# Mutations in a nanobody designed against a four helix bundle protein

The target is a four helix bundle protein from the Bacteroidota/Chlorobiota group.

Target sequence: MDFREARELFEELSRTRQQELLADLIESAVRYARIRANWYLADPEGRREMEELRTRAHNALIDNFNILARNMRKEGEDIGWWQRLGQNRQRIGDFACYIHCILGLKAG

Starting nanobody, numbered sequentially rather than by an antibody scheme: QVQLVESGGGLVQAGGSLRLSCTASGRTSDIFIIAWFRQAPGKERDRVSAINLNVDIAWYHDSVKGRFTISRDNAKNTVYLQMNSLKPEDTAVYYCAAILKENRDDPDNFGYWGQGTQVTVSS

Predicted structure:
Amino acid sequence: MDFREARELFEELSRTRQQELLADLIESAVRYARIRANWYLADPEGRREMEELRTRAHNALIDNFNILARNMRKEGEDIGWWQRLGQNRQRIGDFACYIHCILGLKAG
Amino acid sequence: QVQLVESGGGLVQAGGSLRLSCTASGRTSDIFIIAWFRQAPGKERDRVSAINLNVDIAWYHDSVKGRFTISRDNAKNTVYLQMNSLKPEDTAVYYCAAILKENRDDPDNFGYWGQGTQVTVSS
């Protein structure tokens, strides 16, 4: 997934009526993106120390994607964005990092 | 392939400032991390700062935290290292290095390096 694809997908997703669930997803995406970025920048010891945290953040992100998609479908909204992400943890993680970049966020 | 070119090194008095530039060419959209390393004579090469370009998150070695700032200008394919409050112990050859997205599974192994730029801080 490249940045252009991610930007288009995020703009589509941002039009959902499920704004509270979208906010939850964005929060988990930003949190995961920060944890993953620091994981890649850490040394091997730091990566070991952060591994459980990174896995929990990734799982929480995926849970929020599933919750949002289920509720959008229940309300008759198009979920083509979810199909394009697939069930790939790596693509979901990459998309979260692009959301962080799209929103212009810096490390907290 | 990716090429990296450093510039901005020089001689400066203690307490002074320098800004280093690392300009990338080639497959620049595939770069995942850019880092600055330094090596003083007789010492090992140490990582000074790094930036994850996918999320704009930076890392700093404790010895430079608060004095150095890493940043980027995507339009120029350039990463900067702003070095303030320089000390004689900051004297070294400074290198920029990159990891591509395809090599992120090995984040300790930088596959692309510049030729370096000398920074000398006099007392």

All structures and binding changes are computed predictions, not measurements.

## D56G

D56G is predicted to stabilize the complex relative to the starting design. Binder D56, in CDR2, has no persistent contact with the target, and G56 only grazes target A107, while binder N52 loses its packing against target L41. These contacts do not explain the gain, although glycine may ease the loop's conformation or remove an unhelpful charge. This mutant becomes the current lead.

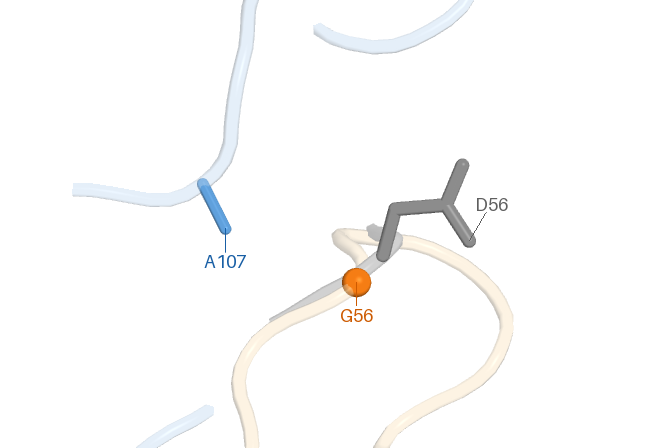
D56G beside target A107, with the old side chain in gray, the new residue in orange and target residues in blue. Throughout, dashed lines are the polar contacts of just the one model drawn; the discussion ignores those that don't recur across predictions.

## I33V

Relative to the current lead, I33V is predicted to be a strongly affinity-reducing change. Binder I33, in CDR1, rests against target Y40 and L41, whereas the valine mutant cannot be placed reliably on the target. Valine is one carbon smaller, so the interface may depend on that extra hydrophobic reach in this background. The current lead keeps I33.

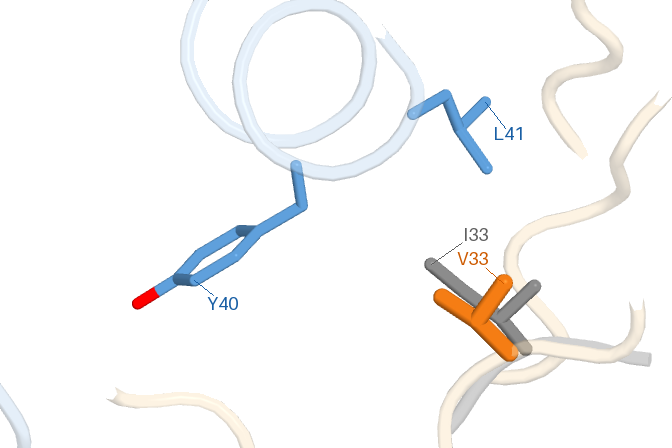
I33V with target Y40 and L41.

## R104F

Predicted binding falls sharply after R104F. Binder R104, in CDR3, forms a salt bridge with target D94, hydrogen-bonds to Q90 and packs against Y40, despite lying near the like charge of target R36. The mutant has no dependable binding mode. Phenylalanine could in principle pack against a tyrosine, but it can replace neither polar interaction, which probably accounts for the loss. The mutation is dropped.

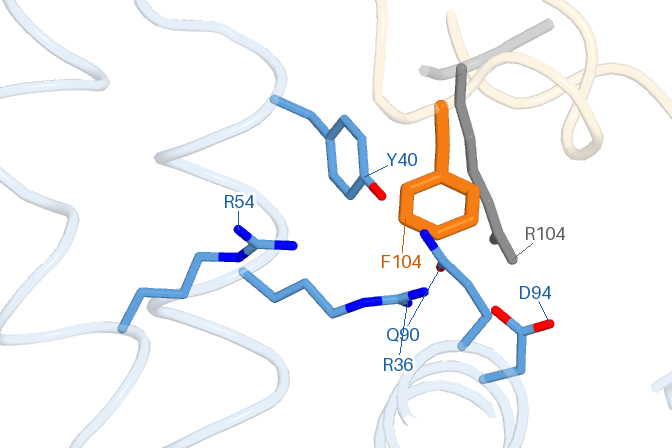
R104F laid onto the earlier design's pose, with target R36, Y40, R54, Q90 and D94.

## N52S/I57F/A58R

When N52S/I57F/A58R is modeled, the complex is stabilized. All three mutations lie in CDR2. Binder I57 contacts target R34, A37, N38 and A107; F57 gives up N38 but adds A33 and H100. Binder N52 packs against target A37, whereas S52 only brushes L41. Binder A58 grazes target L41, and R58 extends this light contact to N38, A107 and G108.

Elsewhere, binder framework residue R47 gains a hydrogen bond to the backbone of target A42 and packing against A42 and D43, while binder V55 loses target A37 and H100. The phenyl ring plausibly spans the helical surface better, but this mutant alone cannot apportion the credit. All three mutations join D56G in the current lead.

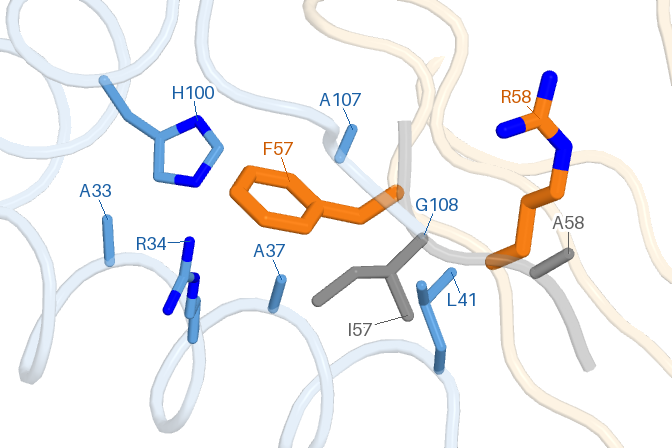
I57F and A58R with target A33, R34, A37, L41, H100, A107 and G108.

## I33V in the N52S/D56G/I57F/A58R background

Here I33V is predicted to stabilize the complex. Binder V33 retains the contacts of isoleucine with target Y40 and L41. Binder R104 gains a backbone hydrogen bond with target Y40 and packing against Q90, while binder D108 loses contact with target P44.

The mutation that was strongly unfavorable before the three CDR2 changes thus has the opposite effect after them. One interpretation is that the remodeled CDR2 anchors the binder well enough for a smaller residue to let CDR3 settle against the target. V33 is carried forward in the current lead.

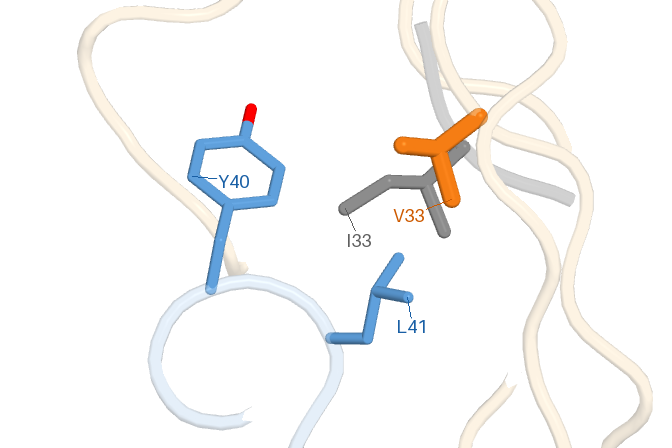
I33V with target residues Y40 and L41.

## I99W

I99W is predicted to be an affinity-reducing change. Binder I99, in CDR3, makes only glancing contact with target Y40, and the larger tryptophan packs against it. However, binder V33 loses its own contact with that tyrosine, and binder R104 loses both its backbone hydrogen bond with it and its packing against target Q90. The indole appears to displace existing interactions at an already occupied site. The current lead keeps I99.

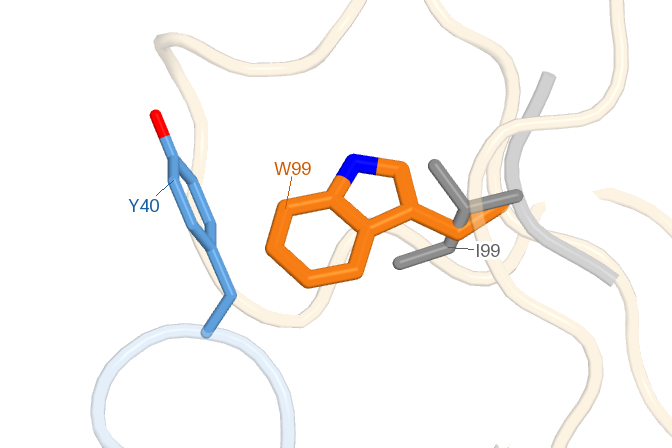
I99W with target Y40.

## V55I/F57I/R104G

Modeled binding is greatly reduced after V55I/F57I/R104G. In the current lead, binder V55 contacts target C97, binder F57 covers the patch around target A37 and H100, and binder R104 pairs with target D94. The mutant yields no reliable complex. Removing the aromatic ring and the charged side chain together is a likely cause, although the effects of the three mutations cannot be separated here. None is retained.

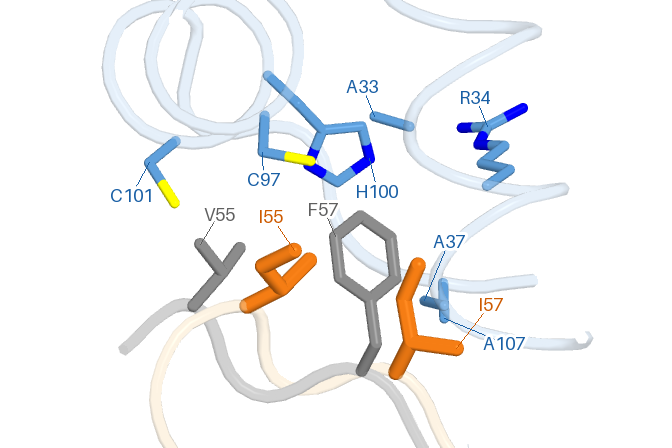
F57I and V55I with target A33, R34, A37, C97, H100, C101 and A107.

## R104A

When R104A is modeled, the complex is severely destabilized. Binder R104 engages target Y40, Q90 and D94, and with alanine the binder's position becomes uncertain. Truncation removes any repulsion from target R36, but it also removes the salt bridge, which seems to matter much more. The current lead is unchanged.

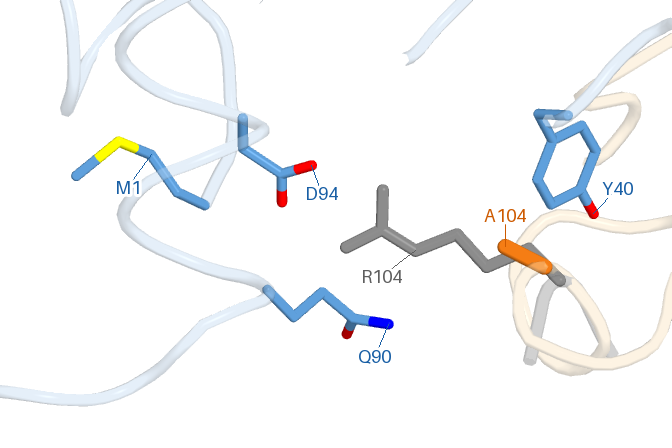
R104A laid onto the earlier design's pose, with target M1, Y40, Q90 and D94.

## V33M/S52V/W59M

V33M/S52V/W59M is predicted to destabilize the complex greatly. Binder M33 keeps valine's contact with target Y40 but loses L41, and binder V52 lacks even serine's slight contact with that leucine. In CDR2, W59 lies against target L41, A42 and D43, whereas M59 meets A37, Y40 and L41.

The binder shifts on the target. Its R47 exchanges hydrogen bonds to the backbone of target L41 and A42 for one to the backbone of Y40, its F32 loses target Y40, and its F57 reaches target C97. Changing three residues around target L41 at once may disturb the fit that aligns the binder. The mutant is discarded.

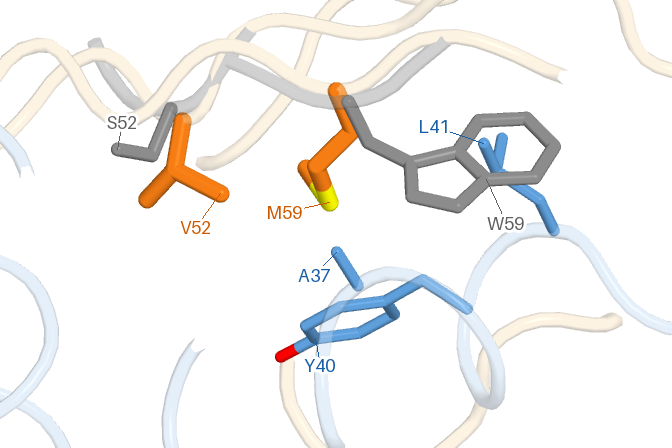
W59M and S52V with target A37, Y40 and L41, with the old binder laid onto the new pose.

## V33R/V55P/R58H

V33R/V55P/R58H is expected to lower affinity by a large margin. Binder V33 and V55 contact target Y40/L41 and C97, respectively, while binder R58 touches the target only lightly. No trustworthy arrangement emerges for the mutant. Arginine would put a long, charged side chain against a hydrophobic patch, and proline could distort CDR2, but neither effect is isolated. The current lead stands.

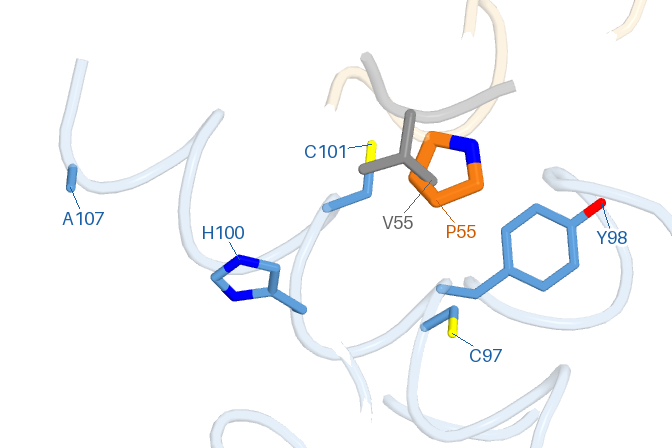
V55P with target C97, Y98, H100, C101 and A107.

## D105N

Predicted binding is essentially unchanged after D105N. Binder D105, in CDR3, just reaches target Q90, and N105 has no consistent target contact. Although this residue adjoins binder R104, its charge appears to contribute little. The current lead keeps D105.

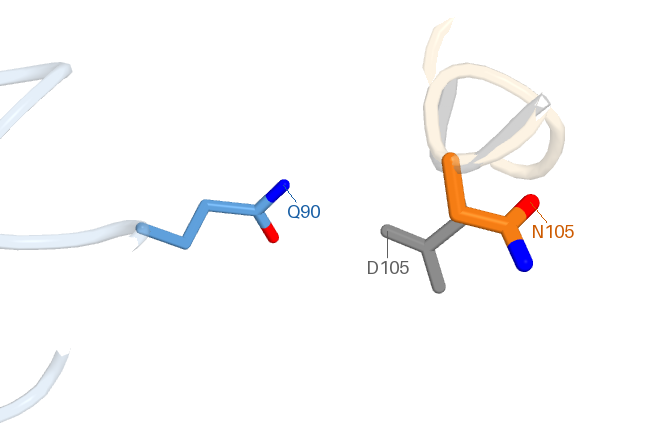
D105N with target Q90.

## R104M

When R104M is modeled, the complex is strongly destabilized. Binder M104 preserves the backbone hydrogen bond with target Y40 but loses the salt bridge with D94 and the packing against Q90. In CDR2, V55 also loses target C97 and F57 loses target A33. Methionine is long and flexible like arginine, so the result suggests that the position needs the charged guanidinium group. The mutation is not kept.

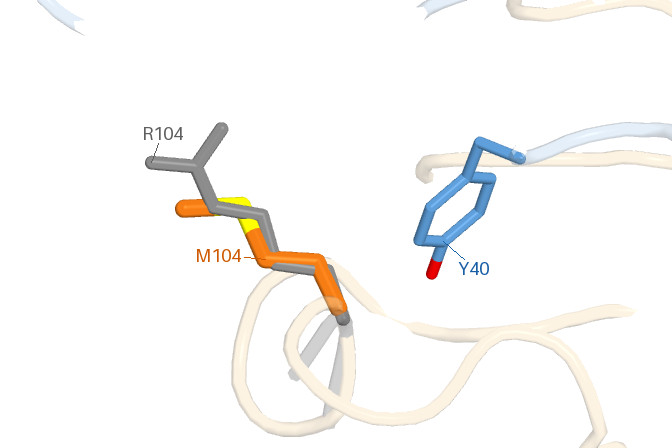
R104M with target Y40, with the old binder laid onto the new pose.

## F57I

F57I is predicted to destabilize the complex severely. Binder F57 contacts target A33, R34, A37, H100 and A107, and reverting it leaves no well-defined binding mode. This single mutation shows that the current lead depends on phenylalanine, perhaps because a broad ring fills the space above the small alanines. Isoleucine does support a complex in the starting design, so the requirement seems to depend on the surrounding mutations. F57 stays.

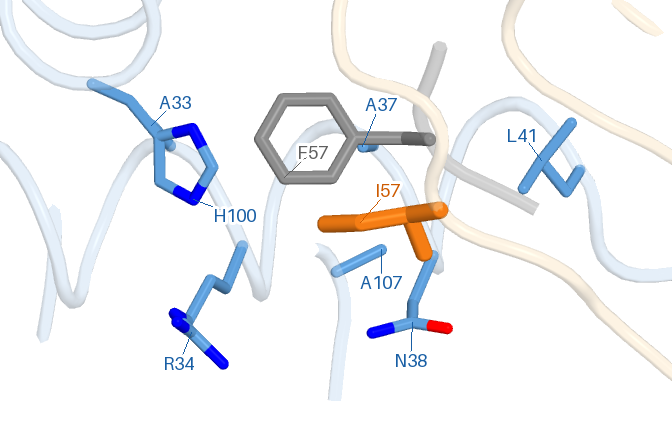
F57I with target A33, R34, A37, N38, L41, H100 and A107.

## S52T/F57Y/P107V

S52T/F57Y/P107V is computed to be a strongly affinity-reducing change. Binder T52 packs more fully against target L41 than serine does, and binder Y57 keeps the contacts of phenylalanine while adding a hydrogen bond to target H100. In CDR3, however, P107 rests against target W39, Y40 and R47, whereas V107 makes no lasting contact.

Neighboring interactions also change: binder R104 and D105 gain hydrogen bonds with target R47 and Y40, respectively, while binder V33 loses target Y40. Losing the packing and rigidity of proline may outweigh the added contacts, although no single mutant tests this. The current lead is retained.

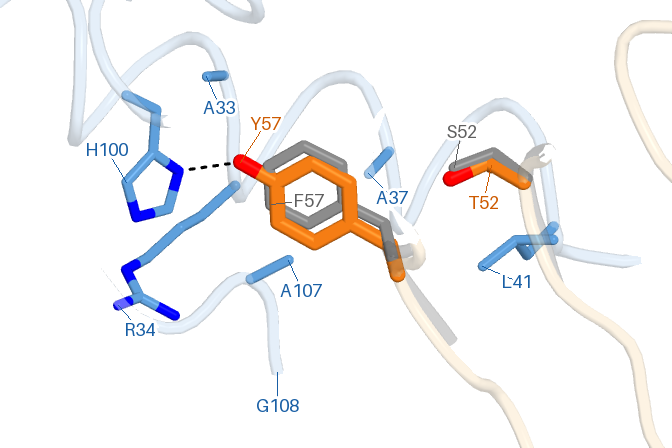
F57Y and S52T with target A33, R34, A37, L41, H100, A107 and G108.

## R104Y

Modeled binding drops steeply after R104Y. Binder Y104 keeps the backbone hydrogen bond with target Y40 but not arginine's contacts with Q90 and D94. Binder I99 gains packing against target Y40, and binder V55 loses target C97. Like phenylalanine, alanine and methionine, tyrosine lacks a positive charge, which again points to the salt bridge. The current lead keeps R104.

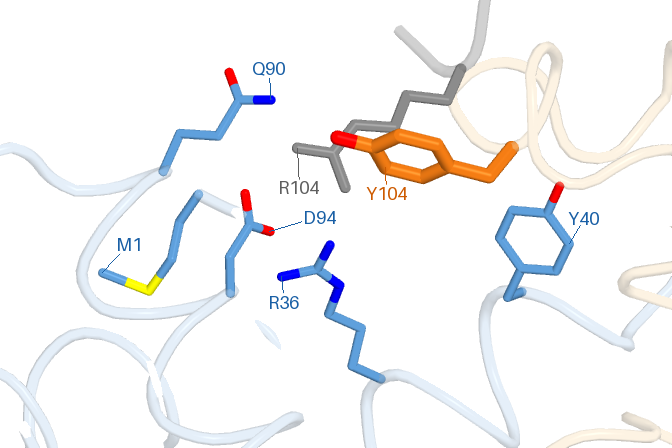
R104Y with target M1, R36, Y40, Q90 and D94.

## S52M

When S52M is modeled, the stability of the complex is largely unaffected. Binder S52 only skims target L41, whereas methionine packs against A37, Y40 and L41. There is evidently room for a longer side chain, but the contacts do not explain why filling it brings no benefit. The mutation is not carried forward.

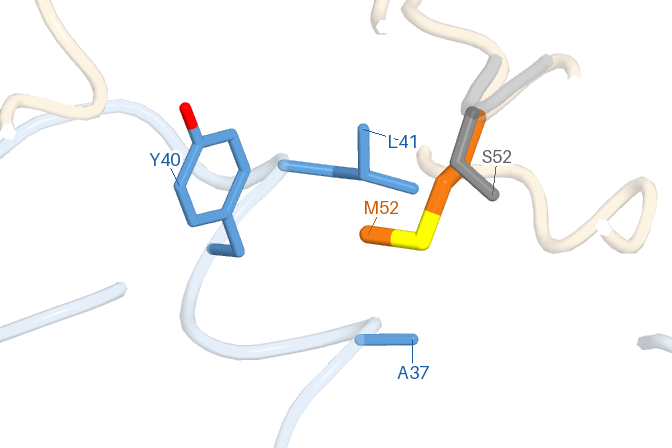
S52M with target A37, Y40 and L41.

## W59I

W59I is predicted to destabilize the complex greatly. Binder W59 covers target L41, A42 and D43, where a helix ends in a loop, and the mutant cannot be positioned with confidence. The compact, branched isoleucine probably cannot cover this surface as the flat indole does, which is also consistent with the result for the mutant containing W59M. The current lead keeps W59.

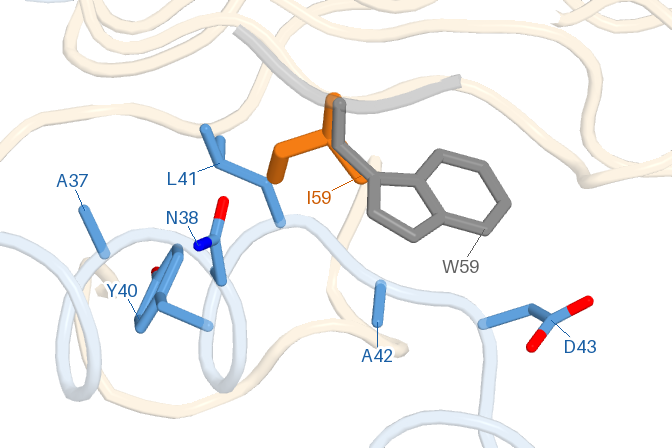
W59I laid onto the earlier design's pose, with target A37, N38, Y40, L41, A42 and D43.

## I33V/N52S/D56G/I57F/A58R

The best design overall carries I33V/N52S/D56G/I57F/A58R. It is predicted to bind far better than the starting nanobody, and its interface is modeled with confidence.

Final sequence: QVQLVESGGGLVQAGGSLRLSCTASGRTSDIFVIAWFRQAPGKERDRVSAISLNVGFRWYHDSVKGRFTISRDNAKNTVYLQMNSLKPEDTAVYYCAAILKENRDDPDNFGYWGQGTQVTVSS

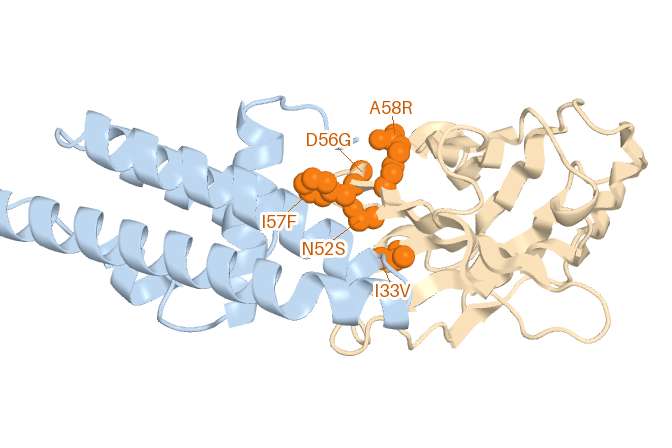
The whole final complex, with the target in pale blue, the binder in pale orange and side chains that differ from the start as orange spheres.

The predictions favor a binder that surrounds target Y40 and L41 with hydrophobic side chains and places charged partners nearby. Binder F32, V33, A50, W59 and P107 supply this packing, with tryptophan preferred at position 59. Phenylalanine is favored at binder position 57, over target A33, R34, A37, H100 and A107, while binder V55 contacts target C97. The most consistent preference is for arginine at binder position 104, opposite target D94. Binder D108 forms another salt bridge with target R47, and binder R47 hydrogen-bonds to the backbone of target L41 and A42, although neither is tested by mutation.

Glycine is favored over aspartate at binder position 56, and valine over isoleucine at 33 only once CDR2 is remodeled. Methionine at 52 and asparagine at 105 are tolerated without gain. The predictions argue against uncharged residues at 104, isoleucine in place of the rings at 57 and 59, and added bulk at 99, where a new contact with target Y40 comes at the expense of existing ones.